The target is a Gammaproteobacteria transposase IS204/IS1001/IS1096/IS1165 DDE domain-containing protein.

Target sequence: MNGTMTSDQAIACLNLALERNKQLFSDAYHLSHAALDLLDQPNMDAEKFTQYQRKRRQADLKYLEAIEHLRLIMAEYPVHLFSAQNSIHEPQGCRIDRSGKHA

Starting nanobody, numbered sequentially along the chain: QWQLVESGGGLVQAGGSLRLSCTASGFTSGIIFLGWYRQTAGNEREWVALITRNGGPVYADSVKGRFTISRDNAKNTVYLQMNSLKPEDTAVYYCTAELVNPRTLGITEYWGQGTPVTVSS

This is the structural model for those sequences.
Amino acid sequence: MNGTMTSDQAIACLNLALERNKQLFSDAYHLSHAALDLLDQPNMDAEKFTQYQRKRRQADLKYLEAIEHLRLIMAEYPVHLFSAQNSIHEPQGCRIDRSGKHA
Amino acid sequence: QWQLVESGGGLVQAGGSLRLSCTASGFTSGIIFLGWYRQTAGNEREWVALITRNGGPVYADSVKGRFTISRDNAKNTVYLQMNSLKPEDTAVYYCTAELVNPRTLGITEYWGQGTPVTVSS
């Protein structure tokens, strides 16, 4: 299996994956914020509560996506690299940095 | 941690009344709503009534005008007054709370164990 990475390449790939993971959590946060805005409307009624439930489901699914992506990152990279992630280069060929899928 | 304890269920004749109560214990910060769902055998839970953090009560159309939800903050208790009960109101009634983590906006649902209500014709 050819795939030996230098420590600098591994750190850069980890940083890119963590930045994409931060975007997934940000998306979940904004969906949840939008759901709470629906719930906080004046004159709440049954239809508005149904809209909240739909947006809430979208937020939950995005959050689960973000959590699963983080679990994949933690499984792919050795723990010691997380303390060294201050070095940044734009790497190519990172395994899980594009969409949270395995390469 | 959070505990929700329901009481007040039982058997009642059609046209009668029951009052359900649900006492919350534990941390109360971050509550976005408290309320009641119900479930009949073989069906999904359906919401009945809730009190949101910023609003008054909200009712499902099937119970509007017959049921009243209220909250006693001093006792950490929410009540469901059920009047003009019909056989189709027969279900297990669950108290529920949703809480938000203010940092992440993650939401957690808590449920009581349920209190059965039977309305005989």

All structures and binding outcomes here are computed rather than measured.

Would the Ile32Lys/Asn101Leu mutant be preferred over the starting nanobody for engaging the target?

Result: No, the start is predicted to bind better and remains the running best. In CDR1, Ile32 rests against target Leu36 and Leu39, while the binder's Asn101 has no steady contact. The mutant cannot be placed reliably, perhaps because charged lysine suits those leucines poorly.

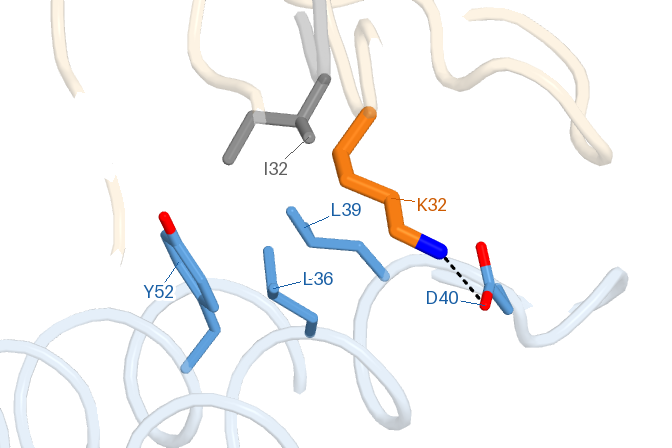
Ile32Lys, with the old side chain gray, the new one orange, and target Leu36, Leu39, Asp40 and Tyr52 blue. These views use one predicted model apiece and draw its polar contacts as dashes; some don't hold up in repeat predictions, and the text doesn't count them.

What does Arg103Ser/Ile107Met do to affinity?

Result: It leaves predicted affinity about unchanged, and neither mutation is kept. CDR3 position 103 only grazes target Tyr29, as arginine or serine. Met107 preserves isoleucine's packing and backbone hydrogen bond with target Arg56 and also reaches Ser32 and Leu36, without evident benefit.

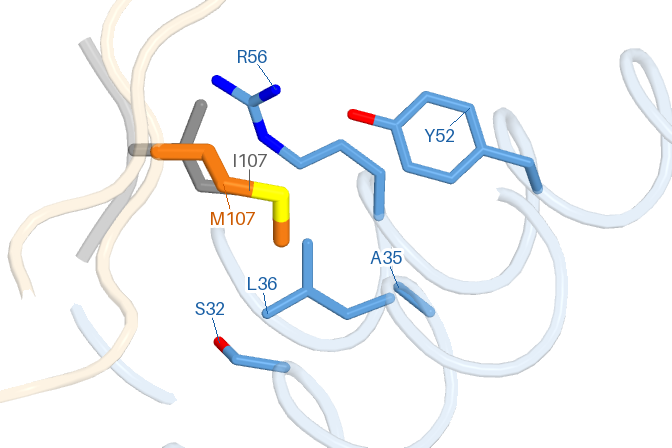
Ile107Met beside target Ser32, Leu36 and Arg56.

Does Arg103Met/Ile107Leu bind less or more avidly than the running best?

Result: Less avidly, by prediction. These mutations replace the same CDR3 residues, facing target Tyr29 and Arg56. Leucine is as hydrophobic as isoleucine but branches differently. With no dependable model of the complex, the contacts do not explain the loss.

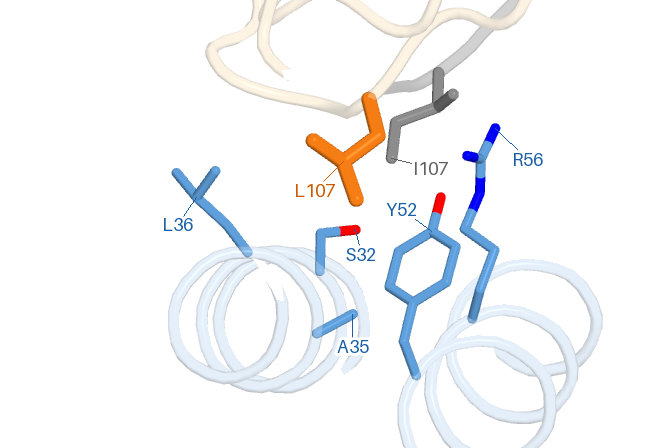
Ile107Leu beside target Leu36, Tyr52 and Arg56.

What is the expected binding outcome of Arg53Phe?

Result: Binding is expected to be greatly diminished. Arg53 in CDR2 forms a salt bridge with target Asp40, which an uncharged ring cannot reproduce. The mutant's position on the target is uncertain, but this single mutation suggests that the charge pair matters.

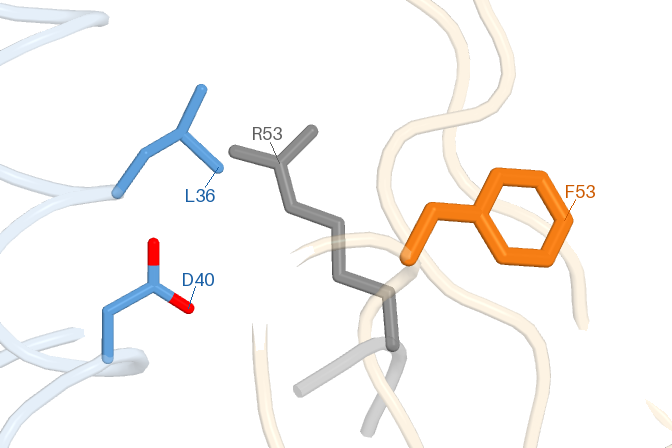
Arg53Phe near target Leu36 and Asp40.

Does Phe33Lys/Thr52Arg undermine what the running best already does well?

Result: Yes, it severely undermines predicted binding. Phe33 in CDR1 lies against target Leu39, Phe49 and Tyr52, and Thr52 in CDR2 also meets Leu39. No convincing bound arrangement emerges for the mutant. Burying lysine in that hydrophobic patch is a plausible cost, though this pair does not separate the two mutations.

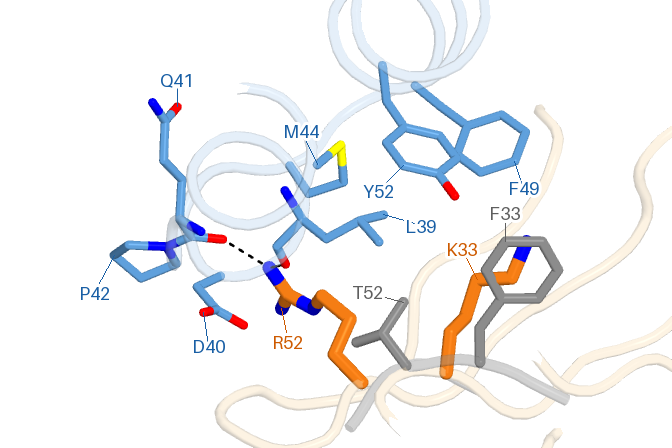
Phe33Lys/Thr52Arg among target Leu39, Met44, Phe49 and Tyr52.

After Glu98Ser, does the binder hold the target more or less avidly?

Result: Less avidly, the prediction suggests. Glu98 in CDR3 hydrogen-bonds to target Tyr52. Serine is uncharged and probably too short to span the same gap, although the mutant's contacts are unresolved.

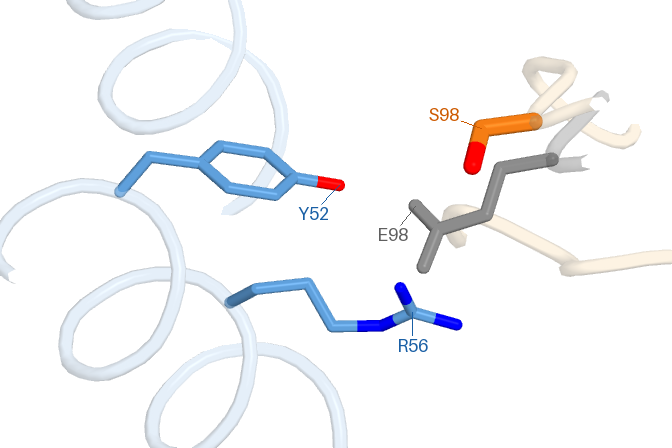
Glu98Ser near target Tyr52 and Arg56.

Would Arg53Gly/Leu105Gly be preferred over the running best?

Result: No, the running best is predicted to bind better. Glycine removes both the Arg53 charge that pairs with target Asp40 and the CDR3 Leu105 side chain that covers target Tyr29, Ser32 and His33. The mutant has no well-defined placement, and either loss, or looser loops, could be responsible.

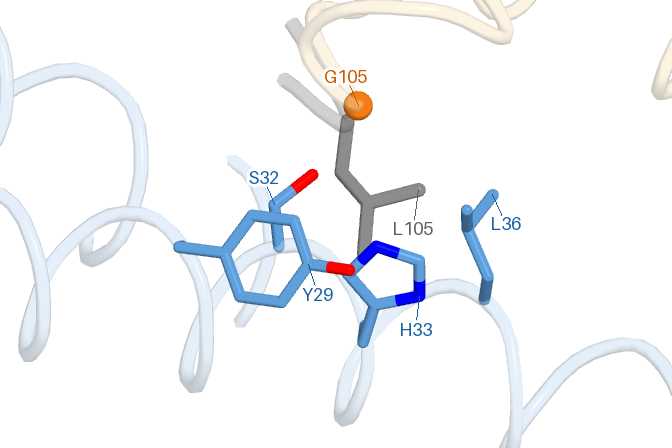
Leu105Gly beside target Tyr29, Ser32 and His33.

What does Thr104Ala/Leu105Trp do to affinity?

Result: It lowers computed affinity. In CDR3, Thr104 only brushes target Tyr29, whereas Leu105 sits against the helix and hydrogen-bonds through its backbone to target Ser32. Tryptophan may be too bulky to preserve that fit, but the new contacts are uncertain.

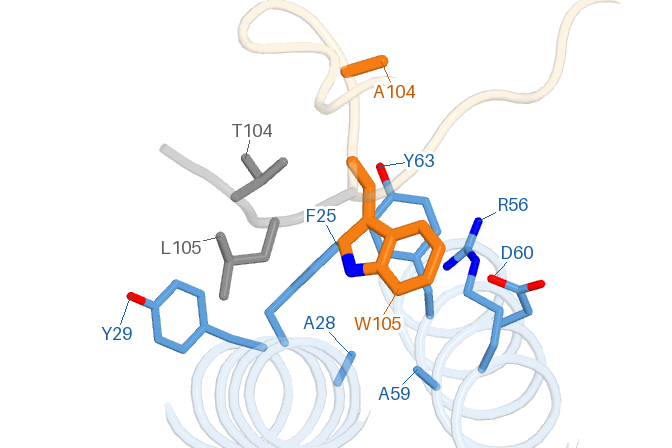
Thr104Ala/Leu105Trp laid onto the earlier design's pose, with target Phe25, Tyr29, Arg56 and Tyr63.

Does Ile32Trp/Arg103Met bind less or more avidly than the running best?

Result: It is modelled as binding less avidly. The binder's Arg103 hardly meets the target, so suspicion falls on the large ring replacing Ile32 beside target Leu36 and Leu39. Without a reliable structure, neither mutation can be singled out.

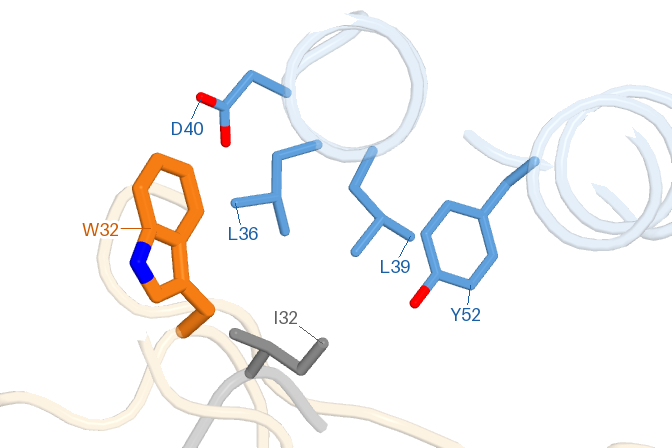
Ile32Trp beside target Leu36 and Leu39.

What is the expected binding outcome of Asn54His/Thr104Met?

Result: Diminished binding is expected. Asn54 in CDR2 touches and hydrogen-bonds to target Asp40, while the binder's Thr104 is peripheral. Histidine's ring may not reproduce the amide's bonding geometry, though how this mutant sits is unclear.

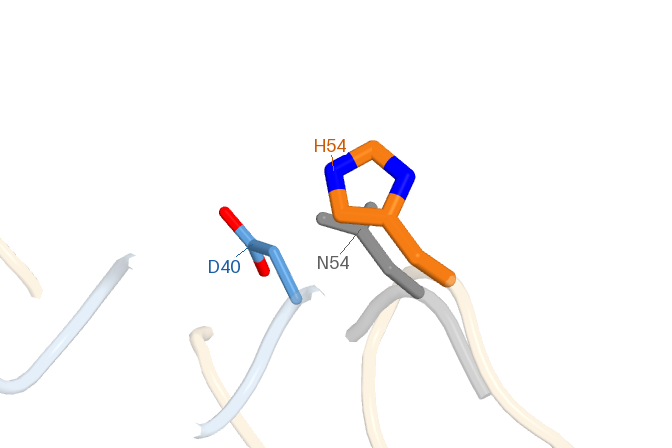
Asn54His near target Asp40.

Does Ile32Tyr/Leu105Ile undermine what the running best does well?

Result: Yes, predicted binding weakens. Both mutations reshape the binder's packing along the target helix from Tyr29 to Leu39. Tyrosine adds bulk and a hydroxyl, and isoleucine branches nearer the backbone. Either might spoil the fit, and no trustworthy complex distinguishes them.

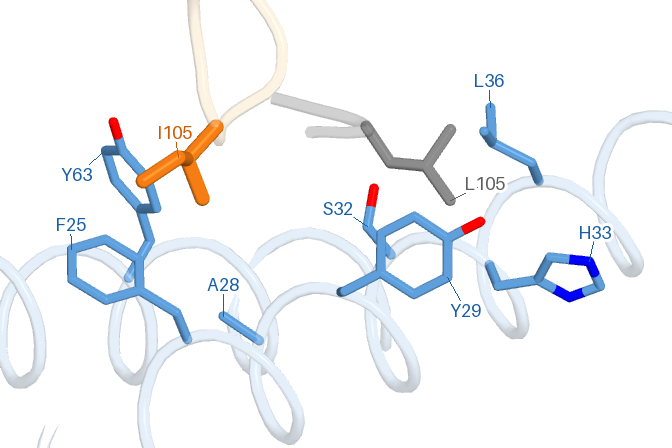
Leu105Ile laid onto the earlier design's pose, with target Tyr29, Ser32, His33 and Leu36.

After Gly30Ser/Phe33Ala, does the binder hold the target more or less avidly?

Result: Apparently neither; predicted binding is about the same, so the start remains the running best. CDR1 position 30 has no steady contact either way. Ala33 keeps target Leu39 but gives up Phe49 and Tyr52. Elsewhere, the binder's Asn54 gains a hydrogen bond to the target Asp40 backbone, and CDR3 packing shifts. The aromatic ring at 33 seems dispensable.

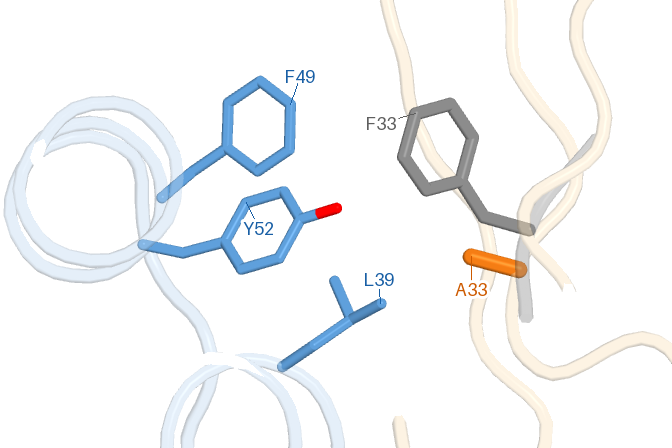
Phe33Ala beside target Leu39, Phe49 and Tyr52.

Would Pro57Thr/Glu109Asp be preferred over the running best?

Result: Yes, it is predicted to bind better and becomes the running best. In CDR3, Glu109 has no steady partner, but Asp109 forms a salt bridge with target Arg56. The shorter side chain may position the same charge better. In CDR2, Thr57 skims target Met44, where proline has no steady contact.

The binder also gains the Asn54 bond to the target Asp40 backbone and CDR3 packing against target Tyr52 and Leu36, while losing packing on Ser32. The salt bridge is an attractive explanation, but replacing proline may contribute too.

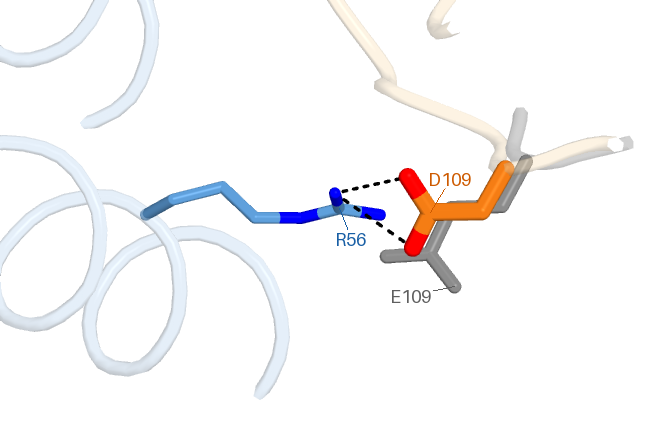
Glu109Asp near target Arg56.

What does Phe33Leu do to affinity?

Result: It raises predicted affinity greatly and joins the running best. Before the mutation, Phe33 contacts target Leu39 and Phe49. Leu33 keeps only Phe49, and the binder's Glu98 stops packing against target Tyr52. The contacts alone therefore do not explain the gain. Leucine may fill this hydrophobic space with less strain than a rigid ring.

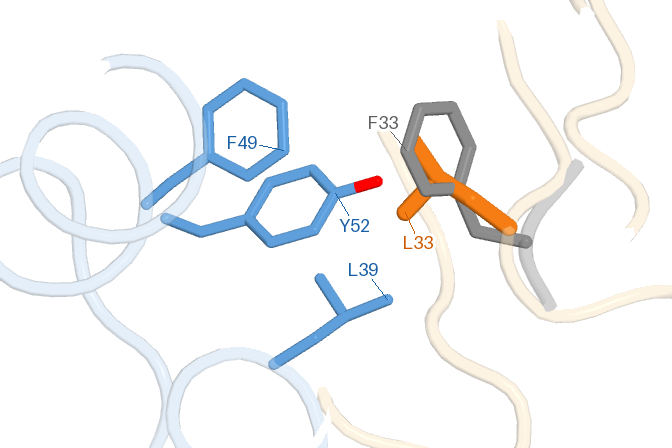
Phe33Leu beside target Leu39, Phe49 and Tyr52.

Does Thr52Arg/Gly106Val bind less or more avidly than the running best?

Result: More avidly, by prediction, and both mutations are carried forward. Where Thr52 simply touches target Leu39, Arg52 lies along Leu39 and Met44 and hydrogen-bonds to the backbones of target Leu39 and Gln41. Arginine suits such a helix end, where backbone carbonyls are often available. In CDR3, Val106 reaches target Tyr63, giving a hydrophobic contact that glycine lacks.

Framework Tyr37 also picks up a hydrogen bond to target Gln53, while the binder's Val58 and Ile107 lose touch with target Ala46 and Tyr52, respectively. Neither mutation earns the credit alone, but Arg52 being accommodated here points toward lysine as the problem in Phe33Lys/Thr52Arg.

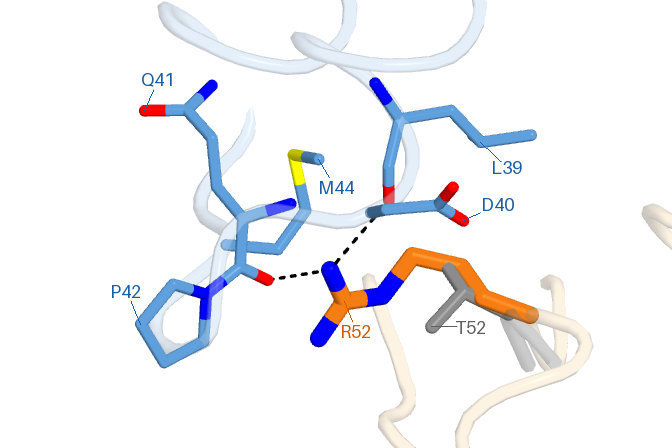
Thr52Arg beside target Leu39, Gln41 and Met44.

What is the expected binding outcome of Leu33Val/Ile107Gln?

Result: Much weaker binding is expected, and the running best stands. Val33 contacts target Leu39 instead of Phe49. Gln107 still lies against target Arg56 and adds a hydrogen bond to Tyr52, but it loses Leu36, and its backbone bond moves from target Arg56 to Asp60. The binder's Glu98 and Asp109 both lose their salt bridges to Arg56. That disrupted network may explain the drop, though either mutation could cause it.

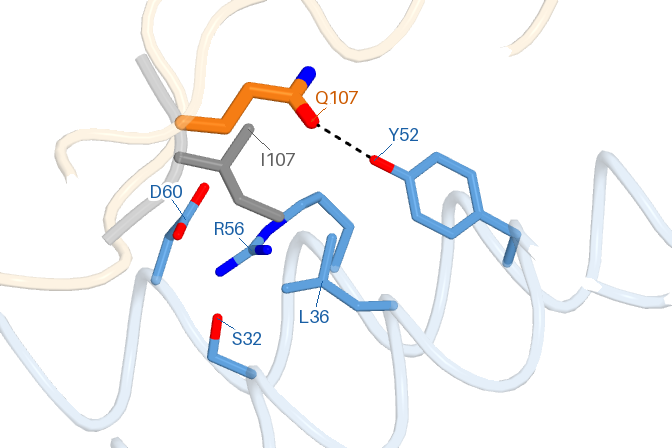
Ile107Gln among target Leu36, Tyr52, Arg56 and Asp60.

The best design of the series is Phe33Leu/Thr52Arg/Pro57Thr/Gly106Val/Glu109Asp. It has a confidently modelled interface and is predicted to bind far better than the start.

Final sequence: QWQLVESGGGLVQAGGSLRLSCTASGFTSGIILLGWYRQTAGNEREWVALIRRNGGTVYADSVKGRFTISRDNAKNTVYLQMNSLKPEDTAVYYCTAELVNPRTLVITDYWGQGTPVTVSS

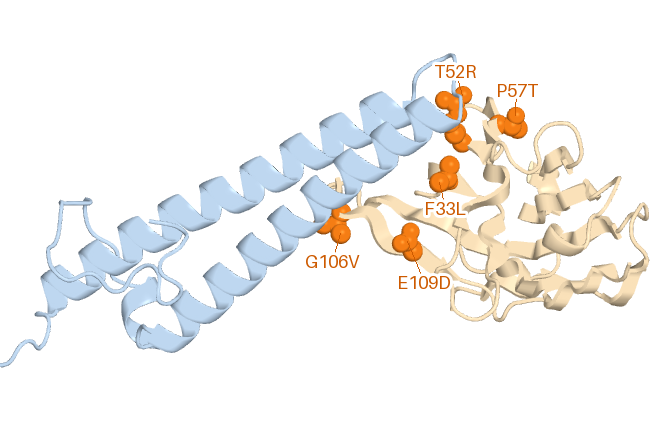
The whole final complex, with the target pale blue, the binder pale orange and side chains that differ from the start as orange spheres.

Against this target, the predictions favor a hydrophobic centre with moderately sized side chains in CDR1: Ile32 on target Leu36 and Leu39, and Leu33 on target Phe49, which the binder's Trp47, Leu50 and Val58 also contact. In CDR2, they favor positive charge and hydrogen-bond donors, with Arg53 paired to target Asp40 and Arg52 and Asn54 bonding to the nearby target backbone. In CDR3, the preferred design places hydrophobic Leu105, Val106 and Ile107 against the target helices, and acidic Glu98 and Asp109 around target Arg56.

Single mutations give the clearest support for Leu33, Arg53 and Glu98, so avoid removing those two charges. The paired mutations argue more tentatively against lysine at binder positions 32 or 33, large aromatics at 32, reshaping Leu105, and a polar amide at 107.